# Side-chain replacements in an antibody against a SPIN-DOC-like zinc-finger protein

The target is a SPIN-DOC-like zinc-finger domain-containing protein from Bilateria, or possibly one domain of it: MVLSKRRKVDTEGRIFQERWKNNYFFWEVGGKPVCLICSQQVAVAKEYNIKRHYETHAEKYGEYTGQLRTQKLNELASSLQKQQAVFSKCRDTHEG

The starting binder is an antibody Fv: VH: QVQLVQSGAEVKKPGASVKVSCKASGYDFTLSQMHWVRQAPGQGLEWIGKILTRRGRTHFNQKFEDRATLTVDRSTSTVYMELSSLRSEDTAVYYCAKNLVLSMGYWGQGTTVTVSS VL: DIQMTQSPSSLSASVGDRVTITCRTSGNIDSNLAWYQQKPGKAPKLLIYNADILQDAVPSRFSGSGSGTDYTLTISSLQPEDFATYYCQHTYNYAFTFGGGTKVEIK

Backbone model:
Amino acid sequence: MVLSKRRKVDTEGRIFQERWKNNYFFWEVGGKPVCLICSQQVAVAKEYNIKRHYETHAEKYGEYTGQLRTQKLNELASSLQKQQAVFSKCRDTHEG
Amino acid sequence: QVQLVQSGAEVKKPGASVKVSCKASGYDFTLSQMHWVRQAPGQGLEWIGKILTRRGRTHFNQKFEDRATLTVDRSTSTVYMELSSLRSEDTAVYYCAKNLVLSMGYWGQGTTVTVSS
Amino acid sequence: DIQMTQSPSSLSASVGDRVTITCRTSGNIDSNLAWYQQKPGKAPKLLIYNADILQDAVPSRFSGSGSGTDYTLTISSLQPEDFATYYCQHTYNYAFTFGGGTKVEIK
Repeated sequence: MVLSKRRKVDTEGRIFQERWKNNYFFWEVGGKPVCLICSQQVAVAKEYNIKRHYETHAEKYGEYTGQLRTQKLNELASSLQKQQAVFSKCRDTHEG
Repeated sequence: QVQLVQSGAEVKKPGASVKVSCKASGYDFTLSQMHWVRQAPGQGLEWIGKILTRRGRTHFNQKFEDRATLTVDRSTSTVYMELSSLRSEDTAVYYCAKNLVLSMGYWGQGTTVTVSS
Repeated sequence: DIQMTQSPSSLSASVGDRVTITCRTSGNIDSNLAWYQQKPGKAPKLLIYNADILQDAVPSRFSGSGSGTDYTLTISSLQPEDFATYYCQHTYNYAFTFGGGTKVEIK
């Protein structure tokens, strides 16, 4: 049984964390964590869930390190924001 | 749950090659990267390289690029590391390790390779 | 290239001591740093990734801190099972680099 600090982290993980962007390629969209790689939402904003989802992409996206990772993050974020603008023009979003 | 099981100890002569296997279980093998790391007696950890298990692409520490080969058999969830032109300085424990984000989260038990005349 | 210096190379400590180990880099690594523990005859074990995130089942007496070029592993109250060698690790331009290690010995 592992105590105290892990429970505190779980509680605070209900709020989107800024470092999930570079660490896991996630973005906050409408208060929900969204994977920048595949556009899937993760239901609960907890680090375990975000990390677990990212690990399904890690084979390819683990290649982006240092500045290359930051550049890829910015590229994916720009692409998602453009995609969101298109879908918000009175069209339903993709079913999840 | 994640388990990495490596092949057994090897004794080789200088100039020979060695091929160490690492069989993975407990996760989707093709979603990961596999690292190889070695440790000579009394020394620190030294990264050899990694392989992307789906795409087969490899990256190496420049020191090993000319002698090391990494391959994957997806049907058996097994990664192989081959080191050629062995020298006594290659005597070490060789580890495979599965990625966790940009780190090495799960390690095999190690394979001792001894290179001696 | 980004150079990395781990210090100290060894230290002696008693059970209950606070232990601090550092890694410094020649350039900013954006908190892409991990810490490992290794006991004799065993594989390394991941303690901390992304500079300050504890791996599952790692005791809370271990903590990571730092940013930019300076990173620290702290053991708040050393236990008998913590006598081991500790390594930092970073990655840059596809390459992975370990620090030289810090051996923590019983005083």

The site is largely helical. The heavy chain faces an acidic stretch containing target Glu55, Glu59 and Glu63. The light chain meets target Arg19, Asn23, Glu47 and Lys51, along with the loop at Tyr64–Gly66. Numbering is sequential along each chain and follows no antibody scheme.

All structures and outcomes here are computed predictions, and none has been measured. Each step modifies the parent sequence, meaning the best design so far, and is compared with it.

## Step 1: heavy-chain Leu102→Ser

Heavy-chain Leu102, in CDR-H3, rests against target Gly62, Thr65 and Arg69. What happens when serine takes its place?

Result: The modelled interaction gets much weaker, and no reliable pose emerges. Small, polar serine probably cannot cover the surface that leucine does.

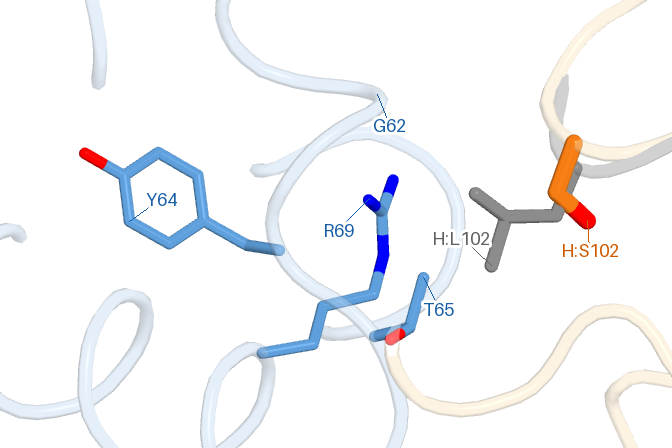
Heavy-chain Leu102→Ser laid onto the parent pose, with the old side chain gray, the new one orange, and target Gly62, Tyr64, Thr65 and Arg69 blue. The close-ups each come from a single predicted structure, whose polar contacts are dashed; the text counts only contacts that most of the models share.

## Step 2: heavy-chain Leu102→Val / light-chain Thr91→Tyr

Heavy-chain Leu102 and light-chain Thr91, in CDR-L3, both touch target Thr65. How does shortening the first while enlarging the second fare?

Result: The variant is far inferior by the score and cannot be placed with confidence. Valine may fall short of the target, or tyrosine may crowd its loop.

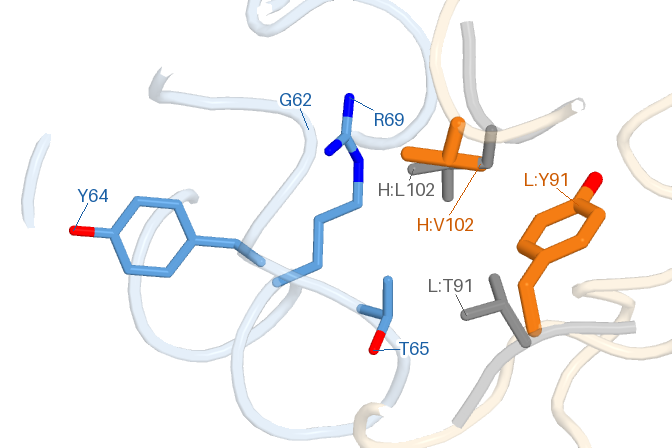
Heavy-chain Leu102→Val / light-chain Thr91→Tyr beside target Gly62, Tyr64, Thr65 and Arg69.

## Step 3: heavy-chain Val101→Leu / light-chain Tyr49→Gln

Heavy-chain Val101, in CDR-H3, nestles against target Tyr24, Lys51 and Tyr54, its backbone hydrogen-bonded to Glu55. Light-chain Tyr49, a framework residue, touches and hydrogen-bonds to the same lysine. What do leucine and glutamine do here?

Result: Together they are predicted to destabilize the complex greatly, leaving its geometry uncertain. Either could upset the fit around target Lys51.

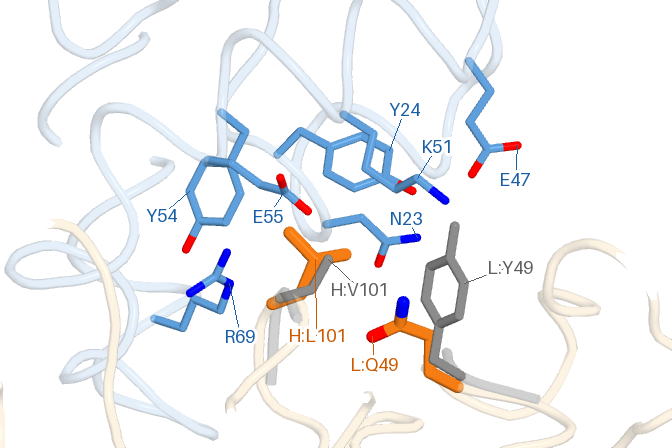
Heavy-chain Val101→Leu / light-chain Tyr49→Gln near target Tyr24, Lys51, Tyr54 and Glu55.

## Step 4: heavy-chain Asn99→Asp / Leu102→Phe

In CDR-H3, Asn99 grazes target Glu55 and Ala58, while heavy-chain Leu102 lies against target Gly62, Thr65 and Arg69. What follows from introducing an acid and an aromatic ring?

Result: Predicted binding falls sharply, with no dependable pose. Aspartate may repel target Glu55, and phenylalanine may be too bulky, but their effects cannot be separated.

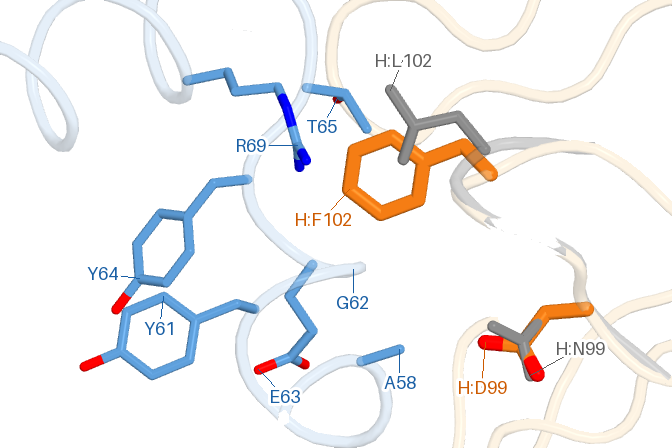
Heavy-chain Asn99→Asp / Leu102→Phe laid onto the parent pose near target Ala58, Gly62, Thr65 and Arg69.

## Step 5: heavy-chain Lys50→Thr

Heavy-chain Lys50, in CDR-H2, makes only glancing contact with target Gly62 and Glu63. Does threonine change anything?

Result: The variant is far inferior by the score, and its placement is unresolved. Lysine's reach and positive charge may matter near acidic target Glu63 even without close packing.

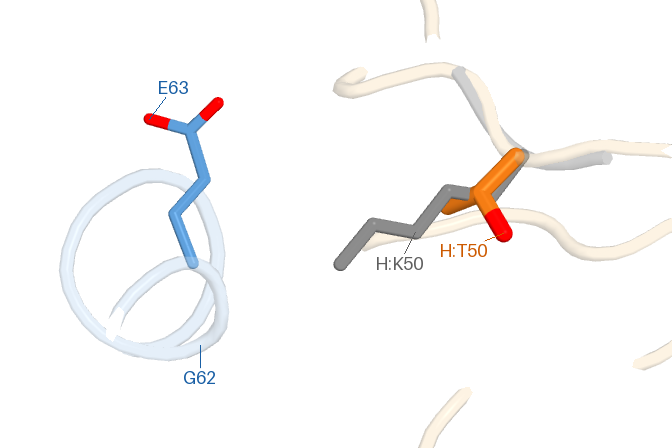
Heavy-chain Lys50→Thr laid onto the parent pose beside target Gly62 and Glu63.

## Step 6: heavy-chain Thr30→Ser

Heavy-chain Thr30, in CDR-H1, just brushes target Glu59. What is the effect of serine, which keeps the hydroxyl and drops a methyl group?

Result: The modelled interaction becomes much weaker, without a trustworthy pose. The contacts do not explain so large an effect.

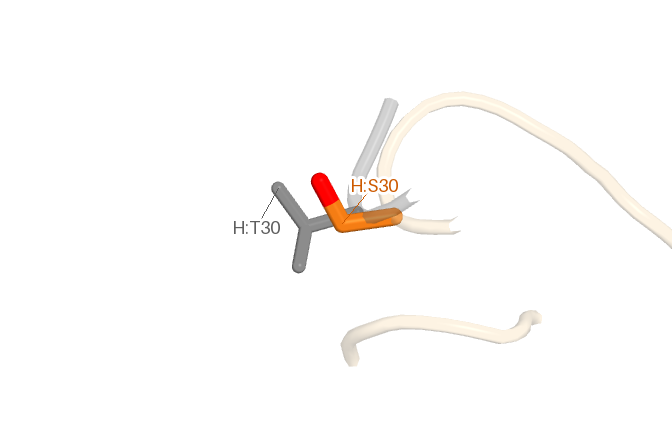
Heavy-chain Thr30→Ser, with no target residue near enough to draw.

## Step 7: heavy-chain Arg55→Gln / light-chain Tyr94→Phe

Heavy-chain Arg55, in CDR-H2, forms a salt bridge and a backbone hydrogen bond with target Glu59, and lies against the like-charged Lys60. Light-chain Tyr94, in CDR-L3, touches target Glu63 and Leu68, and its backbone bonds to Thr65. What comes of removing the charge and the hydroxyl?

Result: The pair is predicted to destabilize the complex severely. No clear pose is available, and neither replacement can be singled out.

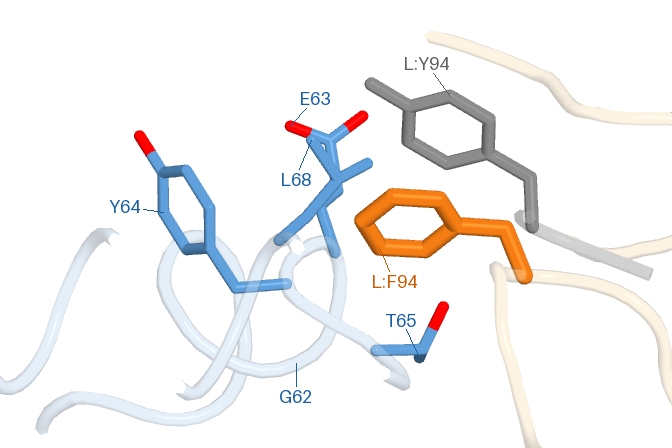
Light-chain Tyr94→Phe laid onto the parent pose near target Glu63, Thr65 and Leu68.

## Step 8: light-chain Asn32→Tyr

Light-chain Asn32, in CDR-L1, scarcely reaches target Asn22 and Gly66. How does the larger tyrosine fare?

Result: The modelled interaction gets stronger, and this variant becomes the parent sequence. The tyrosine hydrogen-bonds to target Asn22 and lies against Gly66 and Arg69. Its greater reach probably spans a gap that asparagine leaves open.

Nearby contacts shift as well. Light-chain Tyr49 moves its hydrogen bond from target Lys51 to Tyr24, light-chain Asp56 gains a salt bridge to that lysine, and light-chain Ile53 meets target Arg19. Packing is lost between heavy-chain Arg55 and target Glu59, and between light-chain Thr91 and target Thr65.

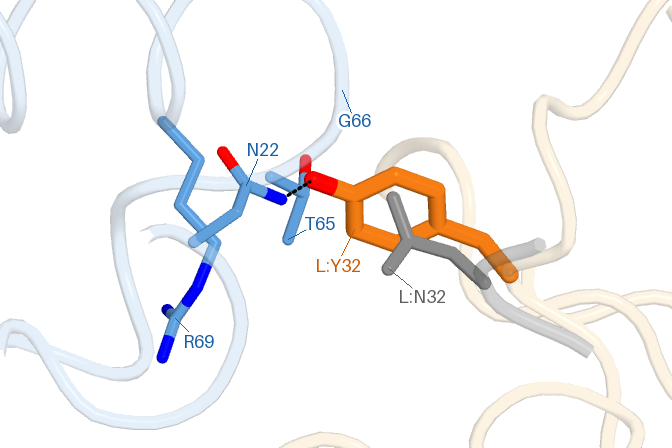
Light-chain Asn32→Tyr with target Asn22, Thr65, Gly66 and Arg69.

## Step 9: heavy-chain Leu31→Tyr / Leu52→Gln

Leu31, in CDR-H1, touches target Thr56 and shares a backbone-to-backbone hydrogen bond with Glu59. Leu52, in CDR-H2, rests on target Glu59 and Glu63. How do more polar side chains compare?

Result: The variant is inferior by the score and docks differently. Heavy-chain Tyr31 now meets target Ile37, Cys38, His57 and Tyr61, while heavy-chain Gln52 hydrogen-bonds to target Gln40. These contacts apparently do not make up for the original arrangement.

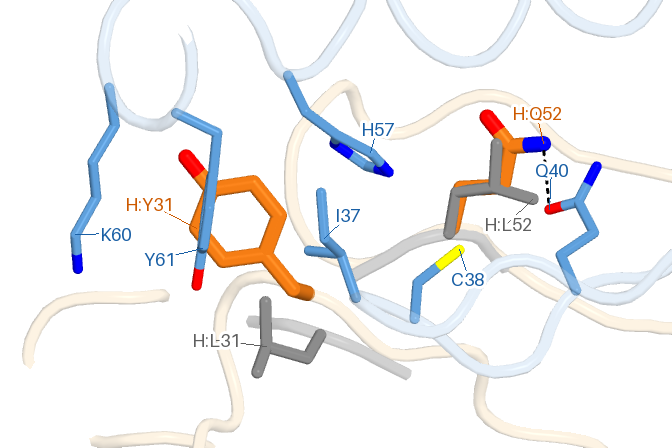
Heavy-chain Leu31→Tyr / Leu52→Gln, with the parent laid onto the new pose, near target Ile37, Cys38, Gln40, His57 and Tyr61.

## Step 10: heavy-chain Arg55→Ser / light-chain Asp56→Asn

In the parent sequence, heavy-chain Arg55 forms salt bridges with target Glu59 and Glu63. Light-chain Asp56, in CDR-L2, pairs with target Lys51. What if both binder residues become neutral?

Result: A much weaker modelled interaction follows, with no settled pose. Lost charge pairing is a plausible cause, though each position's share is unknown.

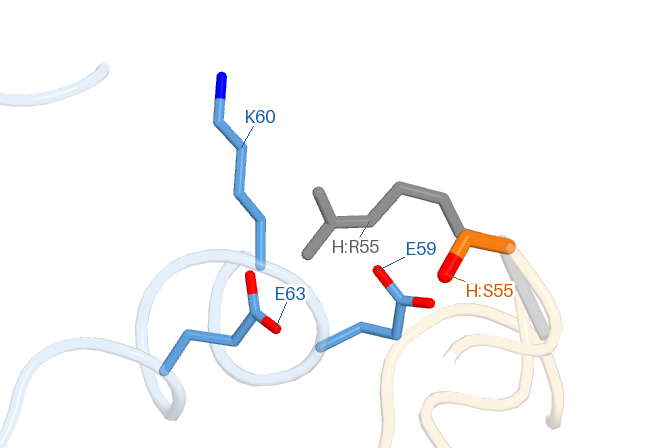
Heavy-chain Arg55→Ser laid onto the parent pose beside target Glu59, Lys60 and Glu63.

## Step 11: heavy-chain Leu31→Lys / light-chain Asn93→Asp

Heavy-chain Leu31 contacts target Thr56 and the backbone of Glu59. Light-chain Asn93, in CDR-L3, now only skims target Thr65. What does adding a charge at each position do?

Result: The pair is predicted to stabilize the complex, and both replacements join light-chain Tyr32 in the parent sequence. Each new residue keeps its predecessor's contacts. Elsewhere, target Thr65 gains packing from light-chain Tyr32 and a hydrogen bond from the light-chain Thr91 backbone, and heavy-chain Arg55 again rests on target Glu59. Hydrogen bonds from heavy-chain Gln33 to target Ala58 and from heavy-chain Asn99 to target Glu55 disappear.

Lysine may suit the acidic surroundings, but it forms no salt bridge, and neither replacement can take the credit alone.

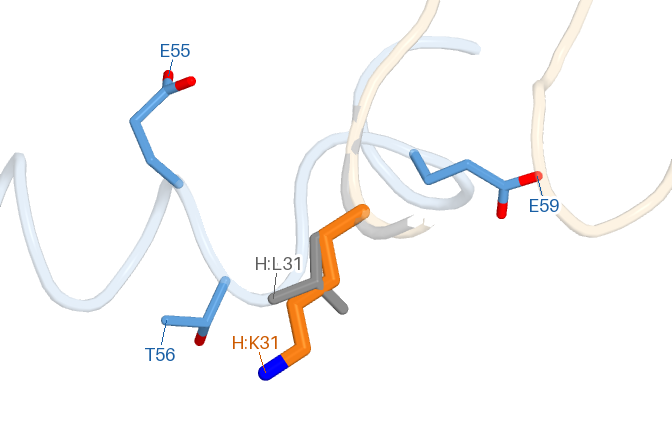
Heavy-chain Leu31→Lys with target Glu55, Thr56 and Glu59.

## Step 12: heavy-chain Arg55→Tyr / Asn99→Thr

Heavy-chain Arg55 pairs with target Glu59 while sitting close to Lys60, and heavy-chain Asn99 grazes target Glu55 and Ala58. How do tyrosine and threonine compare?

Result: The variant is about level by the score, so the parent sequence stays. The tyrosine only brushes target Glu59, and the threonine Glu55. Heavy-chain Lys50 gains a salt bridge to target Glu63, and the heavy-chain Thr53 backbone bonds to target Glu59. These gains, with less repulsion from target Lys60, may offset the lost arginine contacts.

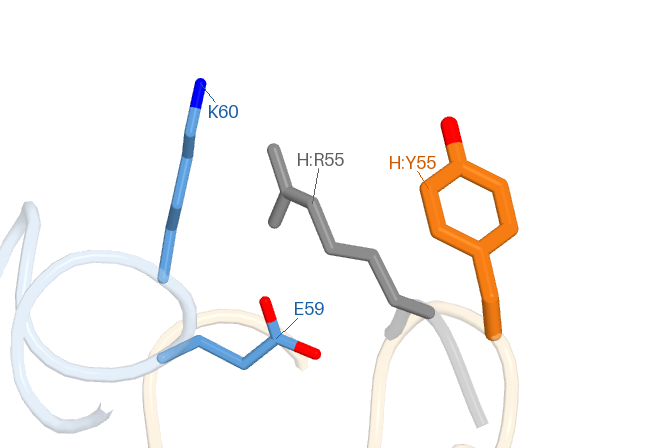
Heavy-chain Arg55→Tyr beside target Glu59 and Lys60.

## Step 13: light-chain Tyr32→Gln

Light-chain Tyr32 hydrogen-bonds to target Asn22 and covers Thr65, Gly66 and Arg69. What happens when a flexible amide replaces the ring?

Result: The modelled interaction is essentially unchanged, and the parent sequence keeps tyrosine. Glutamine hydrogen-bonds to the backbone of target Gly66, while target Thr65 gains packing from light-chain Thr91 and loses a bond to the light-chain Tyr92 backbone. Reaching the loop may matter more than having a ring.

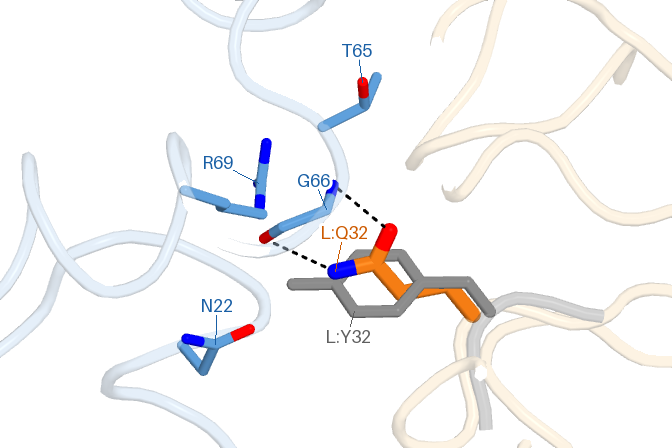
Light-chain Tyr32→Gln with target Asn22, Thr65, Gly66 and Arg69.

## Step 14: heavy-chain Lys31→Glu / Gln33→Trp

Heavy-chain Lys31 contacts target Thr56 and Glu59. Gln33, also in CDR-H1, bonds to the target's Glu59 backbone and lies against Glu59 and Gly62. What do a charge reversal and a large ring bring?

Result: The design is far inferior by the score and adopts another pose. The glutamate touches target Ile37 and Tyr61 and hydrogen-bonds to His57, while the tryptophan touches target Cys38 and bonds to Gln40. Repulsion, bulk or both may disfavor the original site.

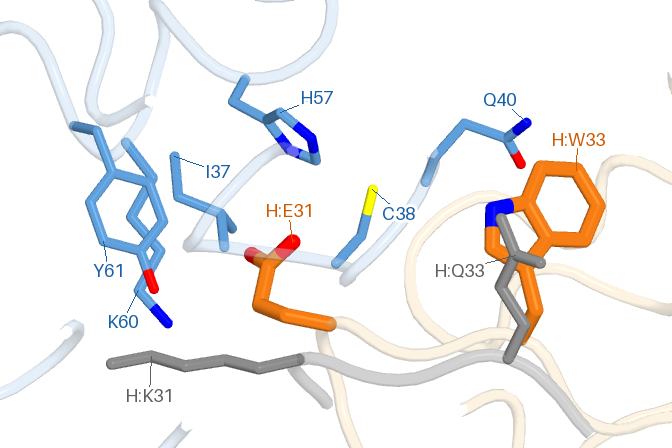
Heavy-chain Lys31→Glu / Gln33→Trp, with the parent laid onto the new pose, near target Ile37, Cys38, Gln40, His57 and Tyr61.

## Step 15: heavy-chain Thr53→Arg

Heavy-chain Thr53, in CDR-H2, has marginal contact with target Glu59. How does arginine fare here?

Result: It is predicted to destabilize the complex greatly, and no convincing pose remains. The contacts offer no clear reason, though another arginine might crowd or repel those already in this antibody loop.

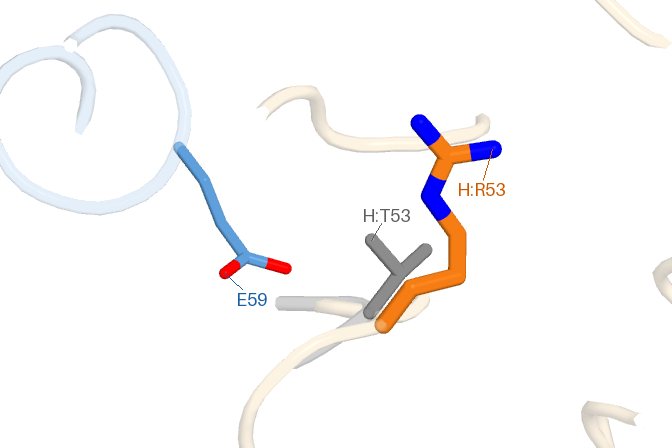
Heavy-chain Thr53→Arg near target Glu59.

## Step 16: heavy-chain Arg54→Trp / light-chain Tyr92→Met

Heavy-chain Arg54, in CDR-H2, rests on target Glu59, and light-chain Tyr92, in CDR-L3, on target Gly66. Each also bonds to that partner through its backbone, and the tyrosine's backbone bonds to target Thr65 too. What do two hydrophobic replacements do?

Result: The modelled interaction weakens drastically, leaving the pose in doubt. The original side chains may help position those backbone bonds.

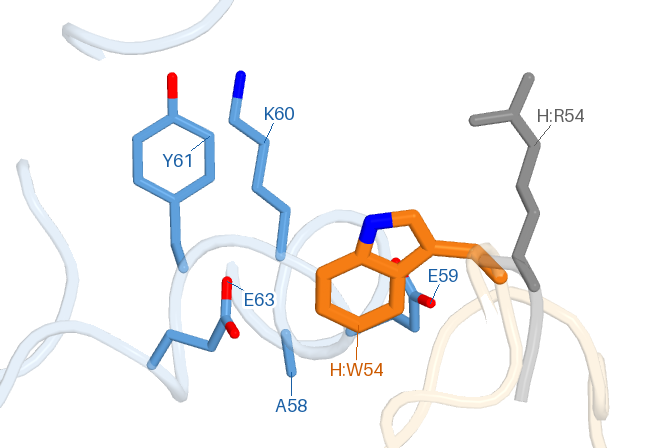
Heavy-chain Arg54→Trp laid onto the parent pose near target Glu59, Lys60 and Glu63.

## Step 17: heavy-chain Gln33→Trp

Heavy-chain Gln33 fits against target Glu59 and Gly62, bonding to the glutamate's backbone. What does tryptophan do when heavy-chain Lys31 is retained?

Result: This variant is far inferior by the score and lacks a reliable pose. Tryptophan alone is enough for a large predicted loss, probably because it removes the amide and overfills the space.

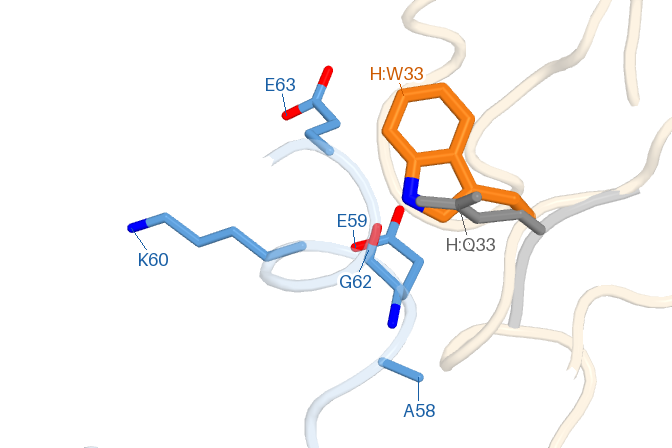
Heavy-chain Gln33→Trp laid onto the parent pose near target Ala58, Glu59 and Gly62.

## The resulting design

The best design carries heavy-chain Leu31→Lys and light-chain Asn32→Tyr / Asn93→Asp. It is far superior to the start by the score, and its interface is predicted with confidence.

Its sequence is: VH: QVQLVQSGAEVKKPGASVKVSCKASGYDFTKSQMHWVRQAPGQGLEWIGKILTRRGRTHFNQKFEDRATLTVDRSTSTVYMELSSLRSEDTAVYYCAKNLVLSMGYWGQGTTVTVSS VL: DIQMTQSPSSLSASVGDRVTITCRTSGNIDSYLAWYQQKPGKAPKLLIYNADILQDAVPSRFSGSGSGTDYTLTISSLQPEDFATYYCQHTYDYAFTFGGGTKVEIK

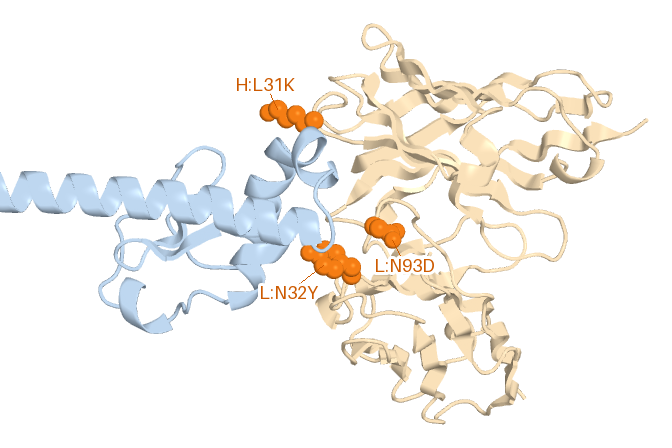
The whole final complex, with the target pale blue, the binder pale orange and side chains that differ from the start as orange spheres.

## What this target wants from a binder

Along the acidic stretch, the predictions favor a basic, hydrogen-bonding heavy chain. Its Lys98, Arg55 and Arg57 pair with target Glu55, Glu59 and Glu63, respectively, while its Gln33 and Lys50 bond to the target backbone. Heavy-chain Arg55 can give way to tyrosine, at least alongside Asn99→Thr. Heavy-chain Val101 and Leu102 supply aliphatic packing, and no variant that alters either holds up.

In the light chain, the predictions favor a residue at position 32 that reaches the target's loop and can hydrogen-bond, as tyrosine and glutamine do. Light-chain Tyr49 and Asp56 hold target Lys51, and the backbones of light-chain Thr91 and Tyr92 engage the loop. Heavy-chain Lys31 and light-chain Asp93 are supported only as a pair.

The clearest things to avoid are in the heavy chain: serine at 30 or 102, tryptophan at 33, threonine at 50 and arginine at 53. A residue with little direct contact is not necessarily free to change, and positive charge is not favored everywhere along this acidic surface.